# Tuning an antibody Fv against S-adenosylmethionine tRNA ribosyltransferase

The target is S-adenosylmethionine tRNA ribosyltransferase from Rhodobacterales, possibly one domain of it: MTGDAEIARVLRNLAKERGAERSFCPSEAARSLAADWRPLMPEVRRIAREIGLVATQRGQEVDPVSARGPLRLRLPPGD

The starting Fv, numbered sequentially along each chain: VH: EVQLVESGAEVKKPGSSVKVSCKASGGTSPFSAYSWVRQAPGQGLEWMGGILTIIDEINYAQKFQGRVTITADRSTSTVYMELSGLRSEDTAVYYCARRGPRNFSFPLDLWGRGTLVTVSS VL: QSVLTQPPSASGTPGQRVTISCSGSSSNIGRSSMYWYQQLPGTAPKLLIYRSSLKMSGVPDRFSGSKSGTSASLAISGLRSEDEADYYCATIDYRTWRTVFGGGTKLTVL

The predicted pose of the binder on its target:
Amino acid sequence: MTGDAEIARVLRNLAKERGAERSFCPSEAARSLAADWRPLMPEVRRIAREIGLVATQRGQEVDPVSARGPLRLRLPPGD
Amino acid sequence: EVQLVESGAEVKKPGSSVKVSCKASGGTSPFSAYSWVRQAPGQGLEWMGGILTIIDEINYAQKFQGRVTITADRSTSTVYMELSGLRSEDTAVYYCARRGPRNFSFPLDLWGRGTLVTVSS
Amino acid sequence: QSVLTQPPSASGTPGQRVTISCSGSSSNIGRSSMYWYQQLPGTAPKLLIYRSSLKMSGVPDRFSGSKSGTSASLAISGLRSEDEADYYCATIDYRTWRTVFGGGTKLTVL
Repeated sequence: MTGDAEIARVLRNLAKERGAERSFCPSEAARSLAADWRPLMPEVRRIAREIGLVATQRGQEVDPVSARGPLRLRLPPGD
Repeated sequence: EVQLVESGAEVKKPGSSVKVSCKASGGTSPFSAYSWVRQAPGQGLEWMGGILTIIDEINYAQKFQGRVTITADRSTSTVYMELSGLRSEDTAVYYCARRGPRNFSFPLDLWGRGTLVTVSS
Repeated sequence: QSVLTQPPSASGTPGQRVTISCSGSSSNIGRSSMYWYQQLPGTAPKLLIYRSSLKMSGVPDRFSGSKSGTSASLAISGLRSEDEADYYCATIDYRTWRTVFGGGTKLTVL
């Protein structure tokens, strides 16, 4: 059973690896956690919000939990 | 509405330790980035350290490395700061602060009322 | 680490525009978002400005923030007596949640 802390570590490691200048897809985290990864996507998005990652669609910040369709995650930018 | 409730004021002797608690109440998520920030009388704000509670990722300001310990109890939504080897210059108000529940882009927008720790010789 | 320098005091009369500066380096202000906090006497700090220029909900329009190079500024137009407070700039490194505060500026409204 994939837990909240495990999801958070994967997301945070990805975000730190990319730095604030690059984004990643939430599915990268889900795929690293499970072969059948699509069922994890709601929890991945929820935890991304909980740990303070910025979610965007077409350059606009969105709520990763309520937004529909593909989004990108990243560390909060500098400026 | 989430509130941060800190433990009460303390009077300590030099050389002792103090442990201040910060409980998040009325909130939804037990997980957040918390910071401890102190302010000596008439002085500015000074970041001591912080914790990302979901994974227990802890960072300390270099000035306090070795004297400060930050911990969390996720089951009670409480974070703690313990400062050892107290000196008179540690007399200050100790604030806990965290990212608010709705504005995940805001680093420290929710603050406790502060805990006065007085170190008297 | 990083040092953020603010003037220790500032003053103005009601209706004036005042600016509080915050100076740092390319390794802090140049790479990080700037935050501005207001601290009224006897209270905890209150976040006014995040990401250098965005206002928190409920912050009057007369408050504004900006950043250029290694410098950031908080401007208050139409100064009012209730604006008398201590003001702190801050930077936050989201990789570590490390926060650096400026030394603070005591604003007096004459």

Nothing here is measured; every structure and every effect on binding is a model's prediction.

## Trial 1

Problem: Heavy L52 packs against target R12, heavy F104 against P64, and heavy S105 grazes E61. Light S33 hydrogen-bonds to the P77 backbone. What do heavy L52R, F104Y and S105R do together with light S33Y?

Solution: The variant ranks far worse, with no reliable pose. Placing arginine beside target R12 may cause repulsion, but no single mutation is isolated.

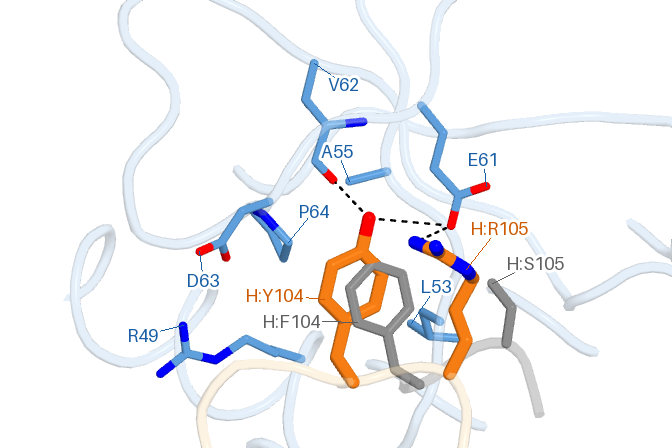
Heavy F104Y and S105R near target R49, E61 and P64, with old side chains gray, new ones orange and target residues blue. Each close-up shows one of several predicted models, with close polar atoms joined by dashes; only those that persist from model to model count as bonds in the text.

## Trial 2

Problem: Heavy S105, in CDR-H3, only brushes target E61. How does S105H fare alone?

Solution: Predicted affinity rises, and this becomes the parent sequence. Histidine lightly touches target V54, E61 and P76, so its larger, polar ring probably fills space that serine cannot reach.

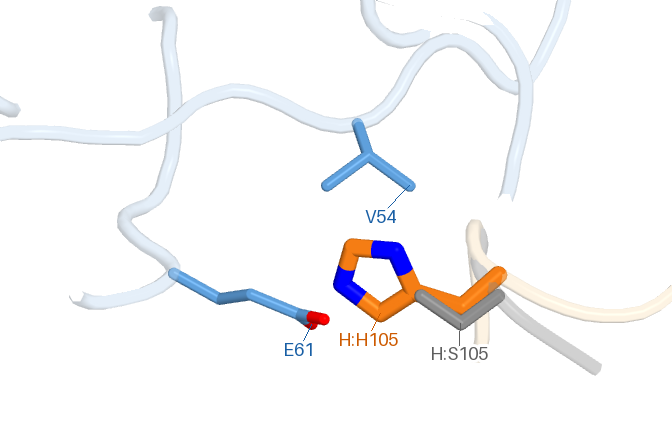
Heavy S105H with target V54 and E61.

## Trial 3

Problem: Light S52, in CDR-L2, hydrogen-bonds to target D79, while light I92, in CDR-L3, has no steady contact. What follows from S52N with I92T?

Solution: The pair ranks worse. N52 merely grazes D79 and T92 gains no partner, making the lost hydrogen bond the likely cost.

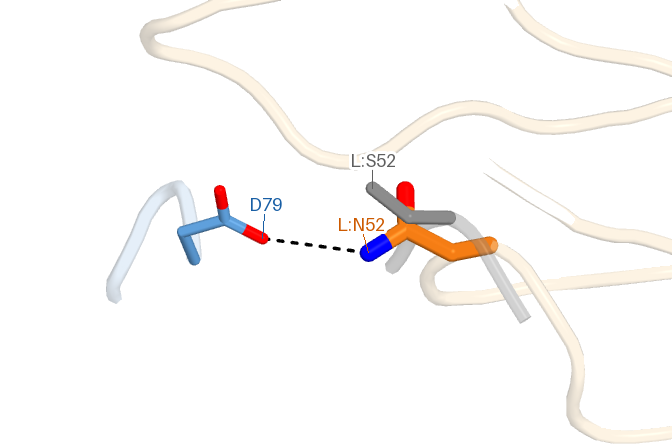
Light S52N beside target D79.

## Trial 4

Problem: What if light S52N alone replaces the serine bonded to target D79?

Solution: This too is a poorer predicted binder. The bond disappears, and new packing by heavy L52 on target I51 and heavy F104 on V62 and D63 does not compensate. Serine's short hydroxyl apparently fits this carboxylate better than a longer amide.

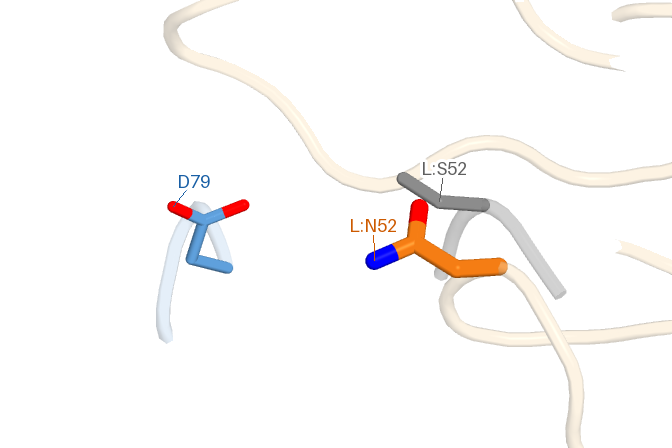
Light S52N, made alone, with target D79.

## Trial 5

Problem: Light R51 forms a salt bridge with target E61 and packs against P77. Light Y94 rests on P76 and bonds through its backbone to R12. What do R51N and Y94P bring?

Solution: Predicted affinity falls. P94 still packs on P76, but the R12 bond is gone. N51 only skims D79, and light K67 stops packing there. Losing either the salt bridge or the hydrogen bond could be responsible.

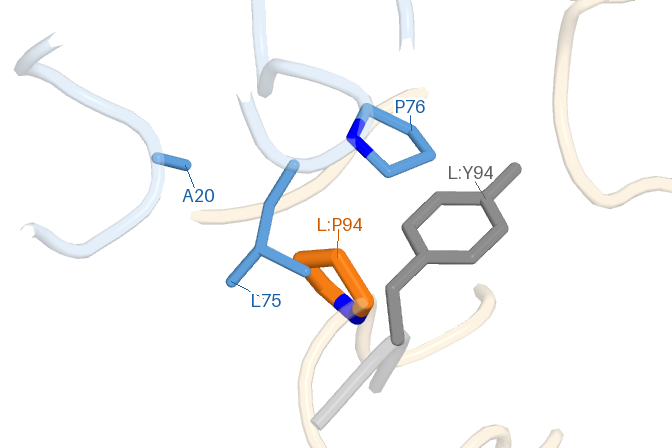
Light Y94P with target A20, L75 and P76.

## Trial 6

Problem: Light S32, in CDR-L1, lightly touches target G78 and D79. How does S32R fare near this acidic terminus?

Solution: It is predicted to destabilize the complex. Arginine only grazes D79, forming no salt bridge. Heavy F104 gains packing on D63, but heavy R99 loses its bond to the E50 backbone, perhaps the greater cost.

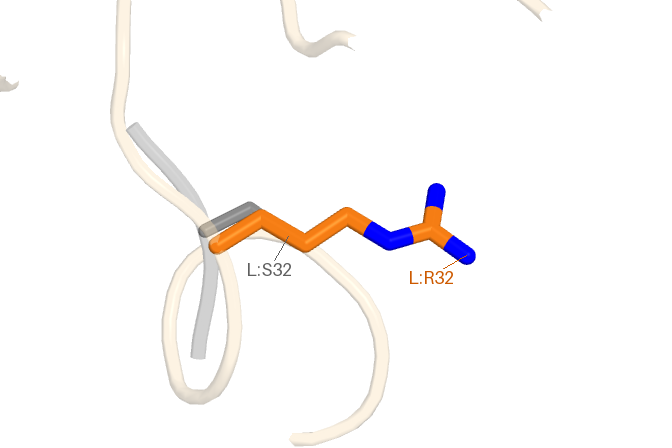
Light S32R, with no target residue near enough to draw.

## Trial 7

Problem: Heavy I55 packs on target A5, A8 and R9. Light S33 bonds to the P77 backbone, light R51 pairs with E61, and light T96 brushes R12. What happens with heavy I55V plus light S33Y, R51N and T96P?

Solution: The combination ranks far worse and yields no trustworthy pose. Trimming a hydrophobic contact while removing two polar partners plausibly costs too much.

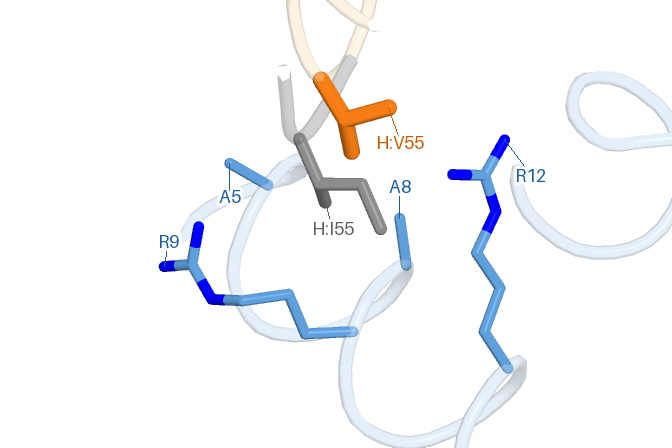
Heavy I55V with target A5, A8, R9 and R12.

## Trial 8

Problem: Light S52 still hydrogen-bonds to target D79. What does S52D do?

Solution: Predicted affinity drops. D52 has no steady contact, light K67 stops packing on D79, and light D93 now sits near that same acid, although light R95 gains L75. As with asparagine, the lost bond probably matters, here with charge repulsion added.

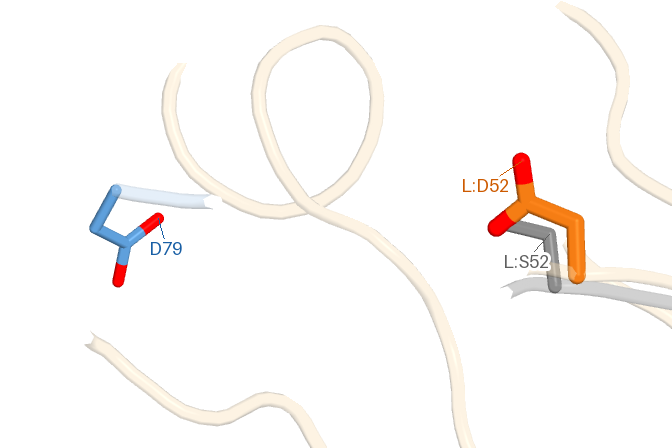
Light S52D near target D79.

## Trial 9

Problem: Heavy I55 lies against target A5, A8 and R9, and heavy F104 against R49. Light R51 pairs with E61, and light W97 grazes R12 and I51. How do heavy I55R and F104D fare with light R51Y and W97M?

Solution: The result is a far poorer predicted binder, without a dependable pose. Arginine facing a basic helix and the loss of E61's partner are both suspects.

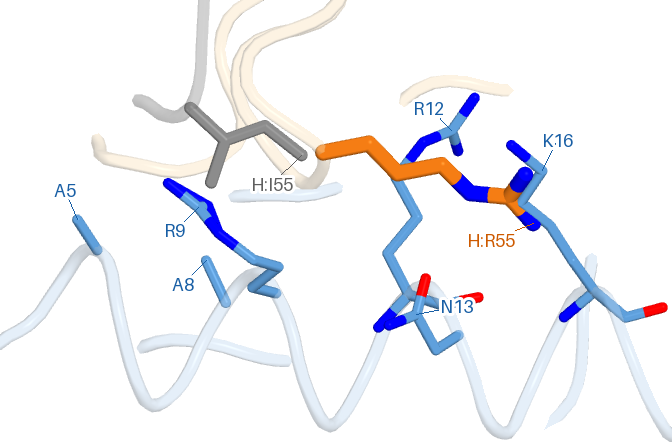
Heavy I55R, overlaid on the parent's pose, with target A5, A8, R9, R12 and K16.

## Trial 10

Problem: Heavy F31 packs on target D4 and heavy L52 on R12. Light S32 brushes G78 and D79, and light R51 pairs with E61. What comes of heavy F31L and L52V with light S32I and R51K?

Solution: Predicted affinity falls sharply, and the pose is uncertain. Although three swaps look conservative, each shortens a contacting side chain, and the losses may add up.

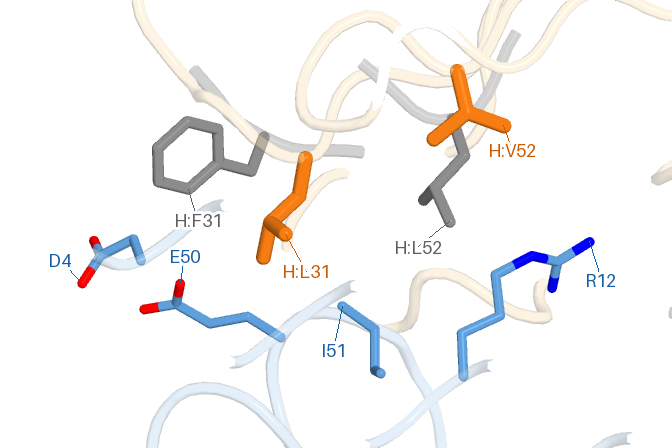
Heavy F31L and L52V with target D4, R12, E50 and I51.

## Trial 11

Problem: Heavy F31, in CDR-H1, packs on target D4, and heavy I54, in CDR-H2, on D4, A8 and I47. What do F31L and I54P do?

Solution: They rank far worse. L31 packs on target I51, while P54 hardly reaches A5. Heavy P30 picks up D4 and I47, but heavy E57 loses packing on R12 and light R95 its bond to the K16 backbone. These helices probably need the larger hydrophobic side chains.

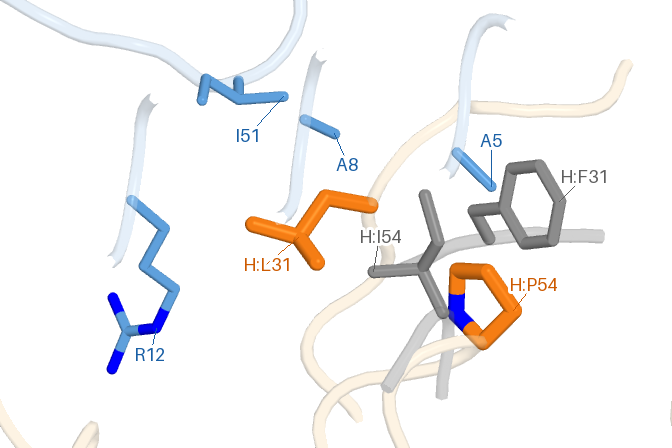
Heavy F31L and I54P with target A5, A8, R12 and I51, the old binder overlaid on the new pose.

## Trial 12

Problem: Heavy F104, in CDR-H3, rests against target R49. What is the effect of F104Y alone?

Solution: Predicted affinity is essentially unchanged, and the parent sequence stays. Tyrosine packs on R49 too, so its hydroxyl seems to add little.

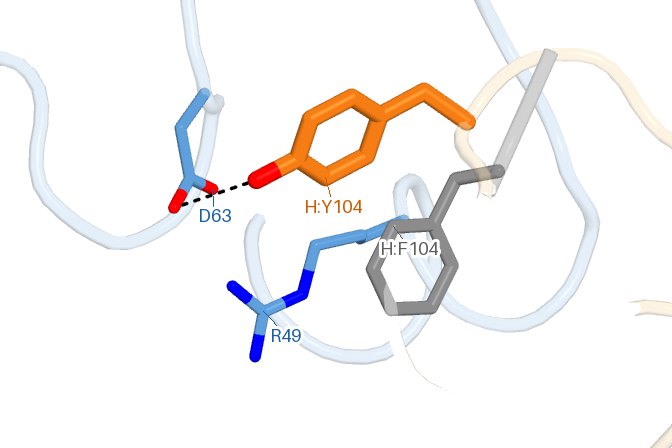
Heavy F104Y with target R49 and D63.

## Trial 13

Problem: Heavy T53 and light G30 and I92 have no steady target contact; light S52 bonds to D79. How does heavy T53P fare with light G30R, S52N and I92T?

Solution: The set ranks better, and all four mutations enter the parent sequence. None makes a steady contact. Light R31 gains a salt bridge with target E21, and heavy I55 packs on R12, while heavy L52 and E57 lose packing there and heavy I54 leaves A8. Since S52N with I92T ranked worse earlier, T53P or G30R may help indirectly by reshaping a loop.

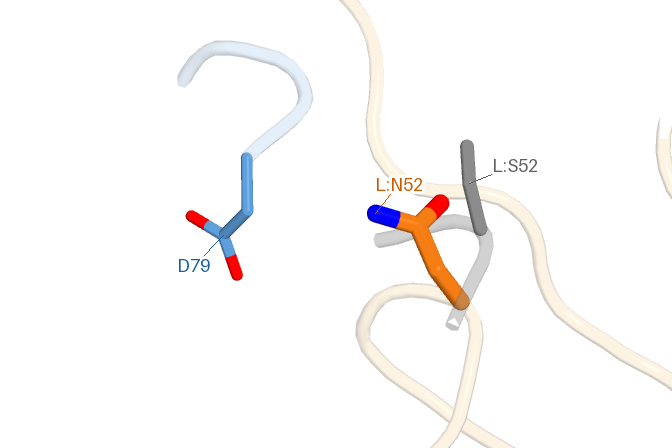
Light S52N with target D79.

## Trial 14

Problem: Heavy S29 grazes target E50. Light R31 pairs with E21 and shares a backbone hydrogen bond with G78. What follows from heavy S29F and light R31A?

Solution: The pair is predicted to destabilize the complex. F29 finds no partner, and A31 only skims P77 through D79. The pose shifts: heavy R102 takes over E61 from light R51, and heavy F31 leaves I51. Losing the E21 salt bridge plausibly starts this rearrangement.

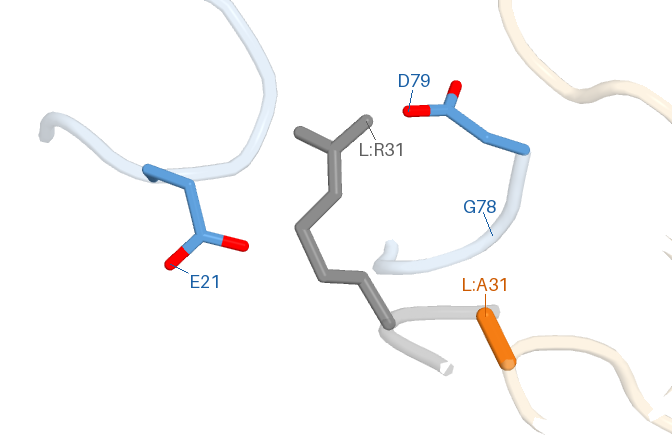
Light R31A with target E21, G78 and D79.

## Trial 15

Problem: Heavy R99, in CDR-H3, now just touches target I51. How does R99K compare?

Solution: It ranks worse. Lysine keeps the charge but has no steady contact. So faint a loss does not really explain the result.

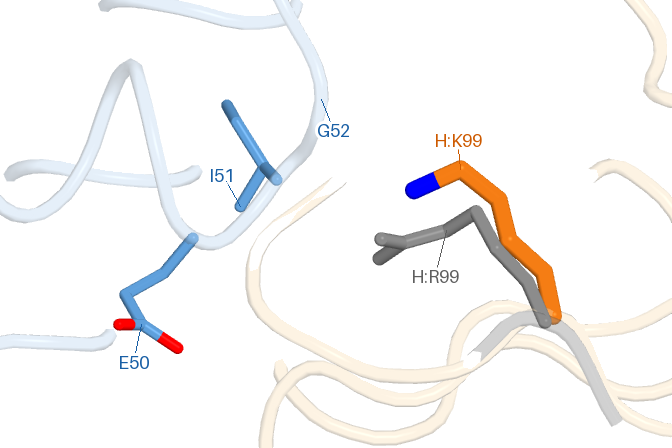
Heavy R99K near target E50, I51 and G52.

## Trial 16

Problem: Heavy F31 packs on target D4, I47, E50 and I51. Heavy R102 packs on E50 and forms a salt bridge with it. What do F31Y and R102G do?

Solution: They rank about the same, so neither is kept. Y31 hydrogen-bonds to D4 and retains its other contacts, G102 loses E50, and heavy I54 leaves D4. Gains and losses may cancel.

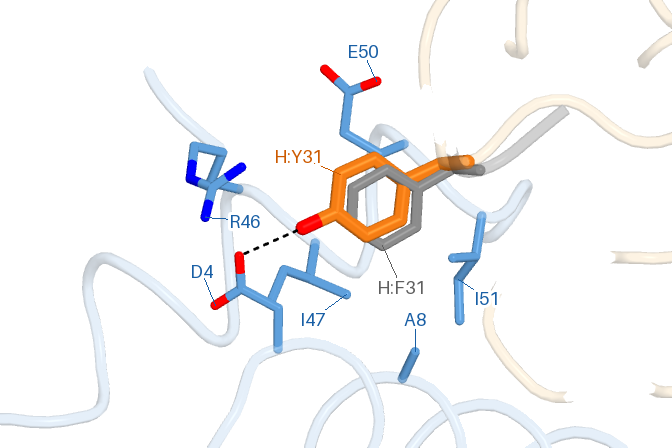
Heavy F31Y with target D4, I47, E50 and I51.

## Trial 17

Problem: Heavy R102 pairs with target E50, and heavy F104 now packs on G52. What about R102G with F104D?

Solution: Predicted affinity rises, and both join the parent sequence. G102 only brushes R49 and G52, and D104 has no steady contact. Light S32 gains packing on G78 and light Y94 on P77, though light D93 approaches the like-charged D79. A less bulky CDR-H3 may let the light chain settle closer.

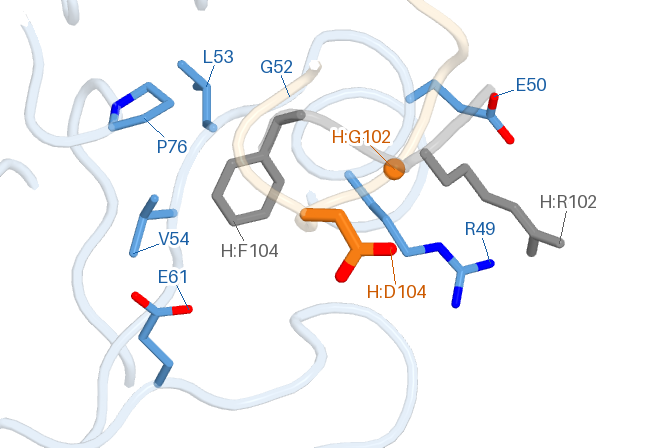
Heavy R102G and F104D with target R49, E50, G52 and E61.

## Trial 18

Problem: Heavy F31 packs on target D4, I47, E50 and I51, and heavy F106 on I51 and G52. Light N28 grazes D79, and light K55 has no steady contact. How do heavy F31Y and F106D fare with light N28K and K55R?

Solution: The variant is a poorer predicted binder. Y31 adds a bond to D4 and light D93 moves away from D79, but K28 only skims the terminus and R55 finds no partner. D106 barely reaches G52, so losing the aromatic cover on I51 is the likeliest cost.

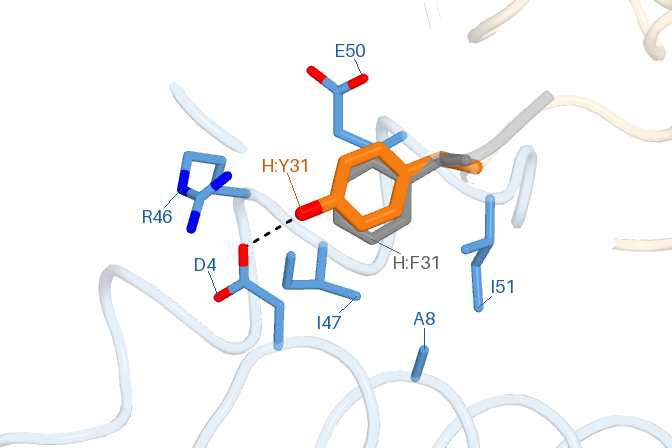
Heavy F31Y with target D4, I47, E50 and I51.

## What the predictions favor

The best design, from trial 17, ranks far better than the start and has a confidently modelled interface. It carries heavy T53P, R102G, F104D and S105H, and light G30R, S52N and I92T.

Final sequence: VH: EVQLVESGAEVKKPGSSVKVSCKASGGTSPFSAYSWVRQAPGQGLEWMGGILPIIDEINYAQKFQGRVTITADRSTSTVYMELSGLRSEDTAVYYCARRGPGNDHFPLDLWGRGTLVTVSS VL: QSVLTQPPSASGTPGQRVTISCSGSSSNIRRSSMYWYQQLPGTAPKLLIYRNSLKMSGVPDRFSGSKSGTSASLAISGLRSEDEADYYCATTDYRTWRTVFGGGTKLTVL

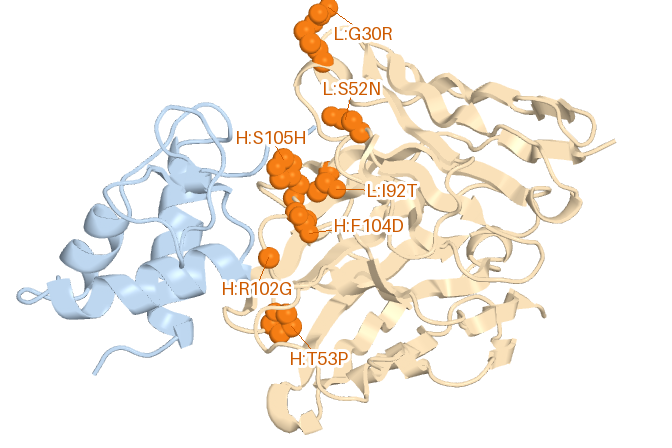
The final complex, target pale blue and binder pale orange, with side chains changed from the start as orange spheres.

The predictions favor large hydrophobic side chains against the target's helices: aromatics at heavy 31 and 106 over I47, I51 and G52, and isoleucines at heavy 54 and 55 along the stretch from D4 to R12.

Opposite charges surround this packing. Heavy E57 pairs with target R12 and K16, light R31 with E21, and light R51 with E61. Histidine at heavy 105, the only gain traced to a single mutation, ends up bonding to E61 and packing on P76 and P77. Light Y94 covers target L75 through G78, while light S32, S33 and T92 hydrogen-bond to the tail's backbone. Light R95 and W97 also engage R12.

The predictions argue against shrinking the hydrophobic contacts, replacing light R31 or R51, or putting arginine opposite the basic helix, though that evidence comes from combined mutations. Single mutations also disfavor lysine at heavy 99, arginine at light 32, and aspartate at light 52, facing target D79.